# Reshaping a minibinder against RNA 2',3'-cyclic phosphodiesterase

The target is an RNA 2',3'-cyclic phosphodiesterase from Bacillales, or possibly one domain of it.

Target sequence: MQAHYFIGIRMPEQVRPIAEDFQESKDLRKHYKSIPHPEDLHVTLFFIGALDGEKVAALSDSLHSAAQRHAPFVARLDRFDFFGSAAGPRVVYLGFSPSKPLADLQKDVTDAVARSIGAPRKDNRFTPHVTIAKKRKTDEHPGFHPEQLDPSDIAVSSFELFTIHPSRNPKYETVETFKLGG

Starting binder: DEEDASSNAAIYRRFLAALRALEAAGDEAGLRRLVERVLQFFGDVDYEEFERELRKAKTISDHFRRARRLLFN

Predicted structure:
């Protein structure tokens, strides 16, 4: 059985009550099949999928090199939003104000993956987000709209390689942590 | 702000339009690439459910119908 991986930033505990407040106030558990465990809250930098164990070591080396090129930074969590149609939001998330350090890190992570395992270049578009609900239960309109939040400063000092355990809750296991340089 | 391409509704419409174009062309290789793009963008699509459901497809048309349902409905 081949393991599945992604690269991301696990959210600090301060994000958990923010996510929970929206999950409760918008009744997201009623409308969506999947509500992430608080420990699984994250921003995805690059989704890998299935990968042979031999390639994980080369990927790890490349990611350590990428991490050393980036100083720790602050990302600003500042909105409640969604992907999908306005009539039936598919993925509900917390979003960030524009962040050059985060975009630069994501680009360098993408390049590191391409160099180490030969993944082809993907769409360069990157919208950092923390998913808090997905997979609609019904066709009923959930009755919420995008909202601006009082900003929360999220310190980013590392990113992680995750493996996925679909039958667990929480389901994302940290394989390795990559501390940013500086 | 960026142009309409950066809005959530515009992003959704772009992916759906790409899927429809691939379906009209019968381009299964392109479908695989689109799936990878959508997975990269959303980051937490249930890829195992996705792979399992797509393997059930018996025809090219069924393949695209299942992909549309999993990615956009």

Every structure and outcome here is computed, and none has been confirmed by experiment.

## Ile11Val/Asp44Gly

The binder's Ile11, in helix 1, rests against the target's Arg125, while its loop residue Asp44 forms a salt bridge with target Lys134. What happens when both shrink?

The pair is computed to be unfavorable, and the binder cannot be reliably placed. Lost packing or lost charge could be responsible.

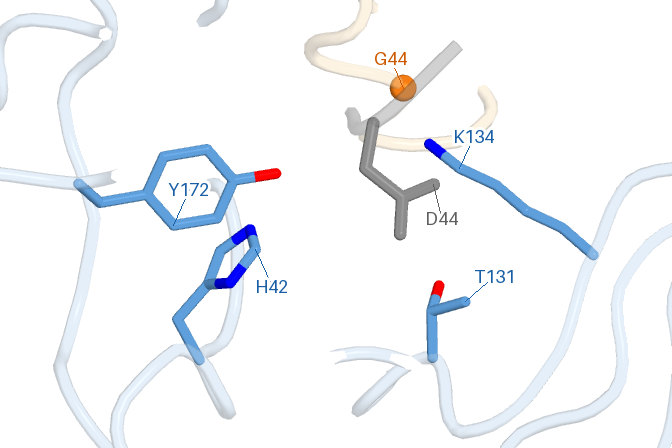
Asp44Gly near target His42, Thr131, Lys134 and Tyr172, with the old side chain gray, the new one orange and target residues blue. Dashes in these pictures mark polar contacts in a single prediction; the text counts only contacts that most of the models share.

## Gln40Arg/Asp44Pro

Gln40, in binder helix 2, lies against target Phe46 and Phe47 and hydrogen-bonds to the latter's backbone. Can it become arginine while proline replaces Asp44, the partner of target Lys134?

This design scores below the start, with an uncertain pose. Arginine may suit the aromatic patch poorly, or proline may constrain the loop while removing its salt bridge.

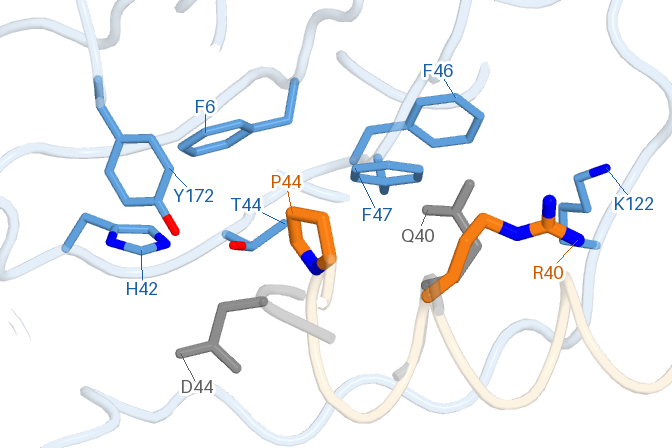
Gln40Arg/Asp44Pro laid onto the earlier pose, with target residues including Phe46 and Phe47.

## Leu39Phe/Phe72Ile

Binder Leu39, in helix 2, meets target Phe47, and Phe72, in helix 4, grazes target Arg90. Does it help to add a ring at one site and remove one at the other?

The swap is predicted to weaken binding. No dependable pose emerges to show which replacement matters.

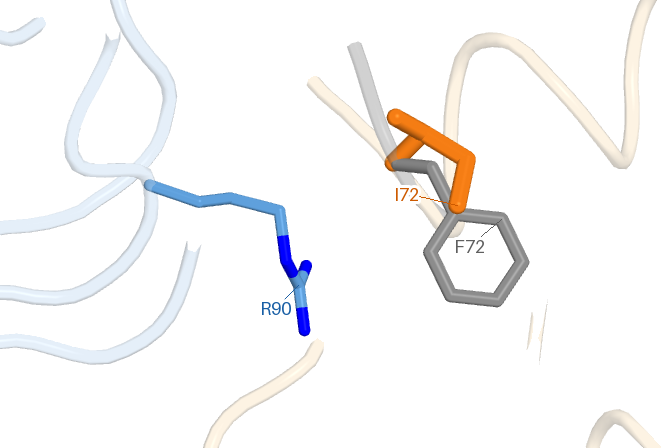
Phe72Ile beside target Arg90.

## Val45Asp

Val45, in the binder loop between helices 2 and 3, only brushes target Lys134. How does an acid fare here?

It scores above the start and gives the new working design. Asp45 forms salt bridges with target Lys134 and Lys171, and both touches and hydrogen-bonds to Tyr172. Its negative charge probably makes use of lysines that valine could not pair with. Binder Asn73 also gains a backbone hydrogen bond to target Arg136.

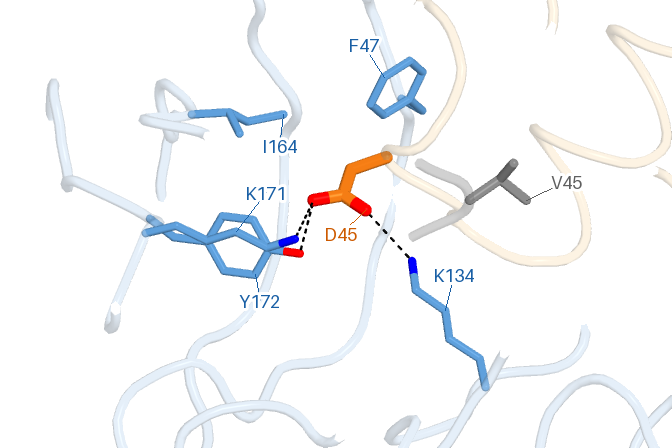
Val45Asp among target Phe47, Lys134, Ile164, Lys171 and Tyr172.

## Gln40Trp

Would tryptophan suit the place where binder Gln40 meets target Phe46 and Phe47?

The replacement is computed to be strongly unfavorable, leaving the pose unresolved. As with arginine earlier, a larger side chain may struggle to preserve glutamine's fit and its hydrogen bond to the target backbone.

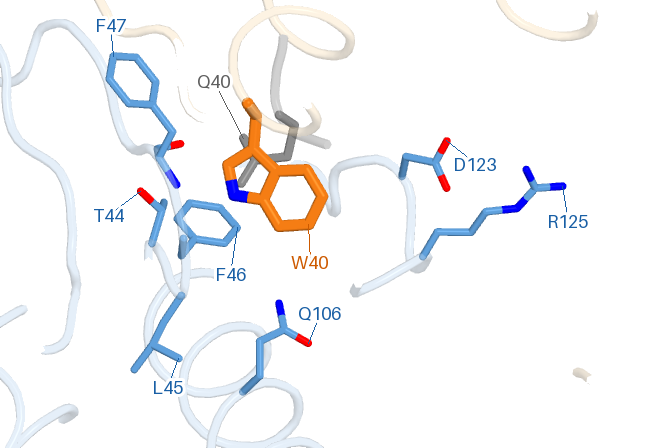
Gln40Trp with target residues including Thr44, Leu45, Phe46 and Phe47.

## Asp46Leu

The binder's loop residue Asp46 makes salt bridges with target Lys134 and Lys135. What does a hydrophobic side chain do instead?

Leucine is predicted to weaken binding. It only skims target Val91, and the pose shifts. Binder Phe42 loses target Val91 and His129, while binder Asp44 gives up a salt bridge with target Arg90 and picks up Phe6, His42 and Thr44. The charge at position 46 likely helps hold the binder in register.

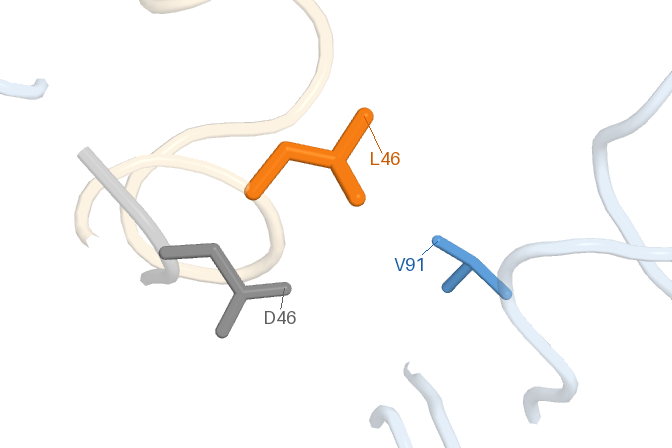
Asp46Leu near target Val91, with the old binder laid onto the new pose.

## Asn8His/Glu49Arg

Asn8, in binder helix 1, hydrogen-bonds to target Tyr93 and the Phe82 backbone and nestles against Phe82 and Phe83. Glu49, in helix 3, pairs with target Lys135. Can histidine and arginine take their places?

The design scores far below the working design and has no trustworthy pose. Histidine may disrupt the hydrogen bonds, and arginine may repel the lysine, but their effects cannot be separated.

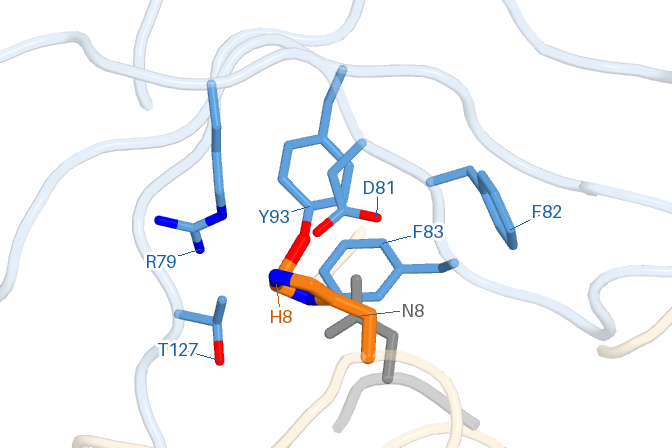
Asn8His with target residues including Asp81, Phe82, Phe83 and Tyr93.

## Arg37Tyr/Asp44Asn

In the working design, Arg37 of helix 2 forms a salt bridge with target Asp123, and Asp44 pairs with target Arg90 and Lys134. What if both become neutral?

Binding is predicted to weaken sharply, and the placement becomes uncertain. Lost charge pairing is one possible cause, and tyrosine's bulk is another.

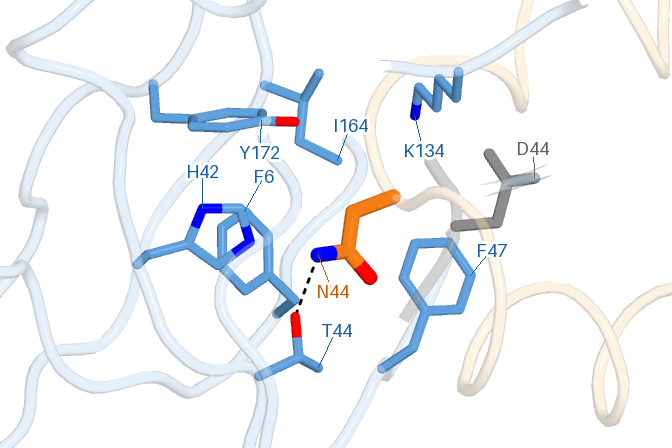
Asp44Asn with target residues including His42, Thr44, Lys134 and Tyr172.

## Phe72Ala

Binder Phe72 makes only glancing contact with target Arg90 and Arg136. Does its ring matter?

Alanine is computed to be highly unfavorable, with no reliable pose. Such light contacts do not explain the drop, so the ring may instead support the binder's own structure.

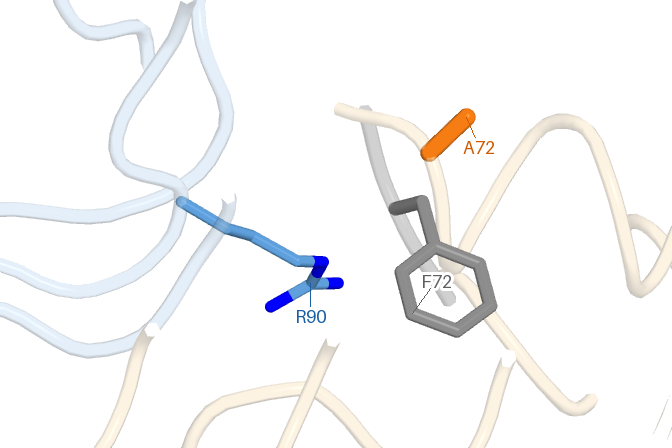
Phe72Ala laid onto the earlier pose, beside target Arg90.

## Ser6Asp/Asn73Phe

Ser6, in the binder's opening loop, has no consistent target partner, while the terminal Asn73 hydrogen-bonds to target Arg136. How do an acid and an aromatic ring perform at these two ends?

Together they are predicted to strengthen binding, and both enter the working design. Asp6 forms a salt bridge with target Arg125. Phe73 keeps the backbone hydrogen bond to target Arg136 and settles against Arg136 and Asp139. The added charge pair, the added packing or both could account for the gain.

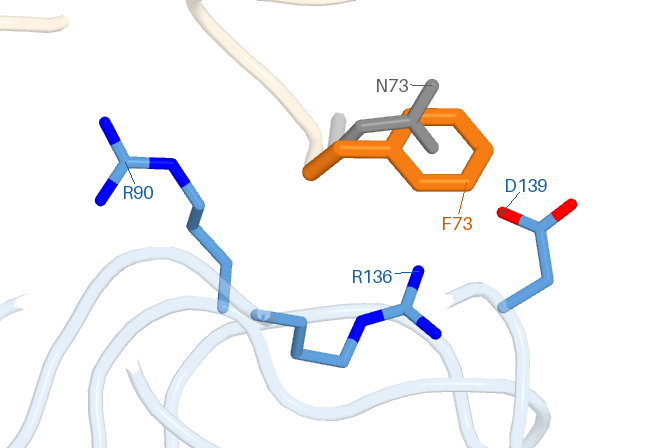
Asn73Phe with target Arg90, Arg136 and Asp139.

## Arg37Tyr

Binder Arg37 now just grazes target Asn124. What does tyrosine do here on its own?

It scores far below the working design. Tyr37 makes only faint contact with target Asp123 and Arg125, so the contacts offer little explanation.

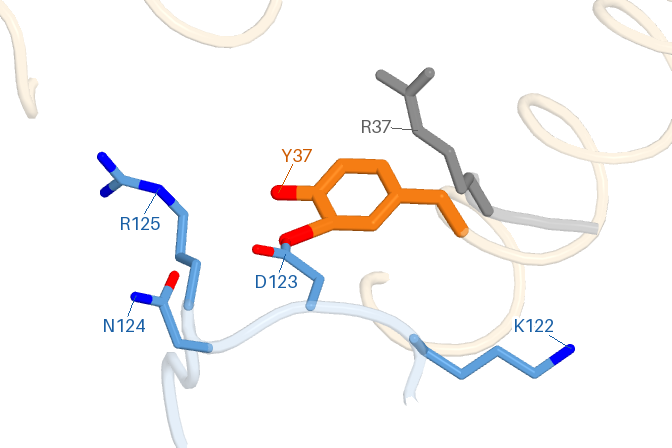
Arg37Tyr near target Lys122, Asp123, Asn124 and Arg125.

## Asp46Glu/Glu49Gln

Binder Asp46 pairs with target Lys134 and Lys135, and Glu49 also reaches Lys135. Can the first be lengthened and the second neutralized?

The combination is computed to be very unfavorable, and the pose is left in doubt. This lysine patch may need precise acid geometry, both charges or all of these.

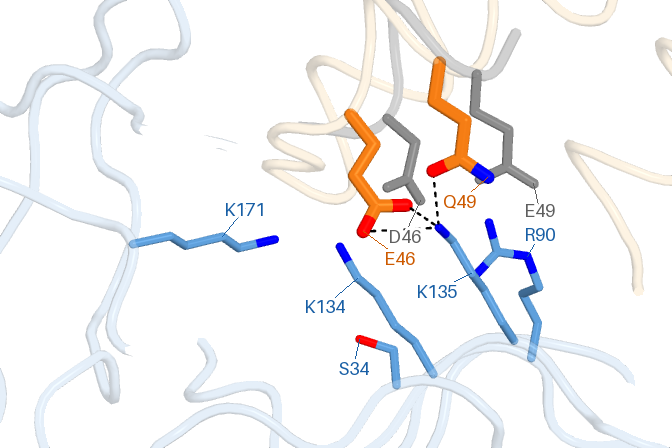
Asp46Glu/Glu49Gln with target residues including Lys134, Lys135 and Lys171.

## Phe42Tyr

Phe42, at the end of binder helix 2, sits against target Phe83, Arg90 and Val91, and its backbone hydrogen-bonds to His129. What does adding a hydroxyl do?

It is predicted to strengthen binding greatly, and Tyr42 joins the working design. The ring keeps the same partners, while binder Asp45 gains contact with target Ile164. No new hydrogen bond appears, so the contacts leave the size of the gain unexplained.

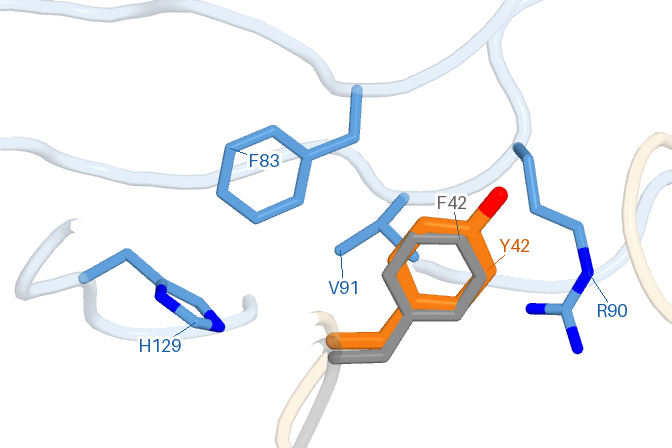
Phe42Tyr among target Phe83, Arg90, Val91 and His129.

## Tyr12Trp

Tyr12, in binder helix 1, lies over the target's loop residues Gly84 and Ser85. Would a larger ring serve better?

Tryptophan scores below the working design, so tyrosine stays. Trp12 touches the same two residues, suggesting that its extra bulk finds nothing useful.

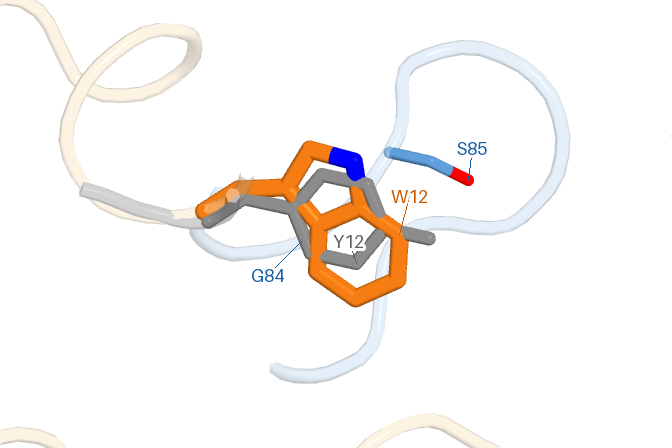
Tyr12Trp against target Gly84 and Ser85.

## Arg37Asn

Binder Arg37 has no persistent target contact at this stage. How does a small polar residue compare?

The design scores about level with the working design, and arginine is retained. Asn37 brushes target Arg121 and Asp123, and binder Gln40 gains contact with target Arg121. The charge seems dispensable, which suggests that tyrosine's cost came from its ring.

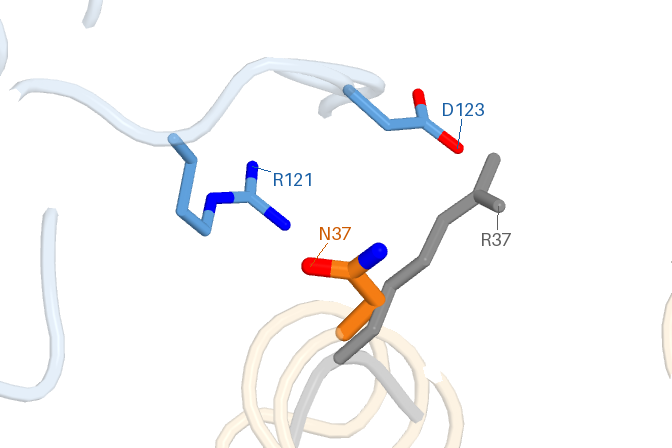
Arg37Asn near target Arg121 and Asp123.

## What the predictions favor

The best design carries Ser6Asp/Phe42Tyr/Val45Asp/Asn73Phe. It scores far above the start, with a confidently predicted interface.

Final binder: DEEDADSNAAIYRRFLAALRALEAAGDEAGLRRLVERVLQFYGDDDYEEFERELRKAKTISDHFRRARRLLFF

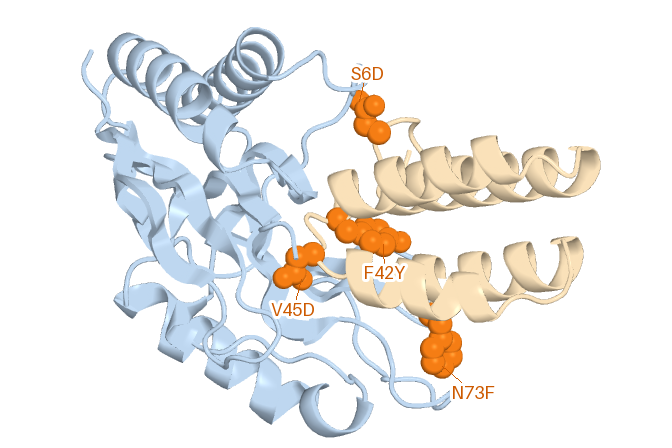
The final complex, with the target pale blue, the binder pale orange and side chains that differ from the start as orange spheres.

The predictions favor acids at binder positions 44, 45, 46 and 49, facing the target's basic patch of Arg90, Lys134, Lys135 and Lys171. The evidence is clearest for Asp45 and Asp46, since 44 and 49 change only alongside other positions.

Against the target's Phe83 and Val91, tyrosine is preferred at binder position 42. Binder Gln40 and Asn8 supply amides that hydrogen-bond to the target backbone, and Tyr12 covers the target's Gly84 and Ser85. At the binder's ends, Asp6 and Phe73 are favored as a pair, meeting target Arg125 and Arg136 respectively.

The changes to avoid in the binder are stripping charge from the acidic stretch, placing tryptophan at 12 or 40 or tyrosine at 37, and trimming Phe72, whose ring appears to matter despite its slight contact with the target.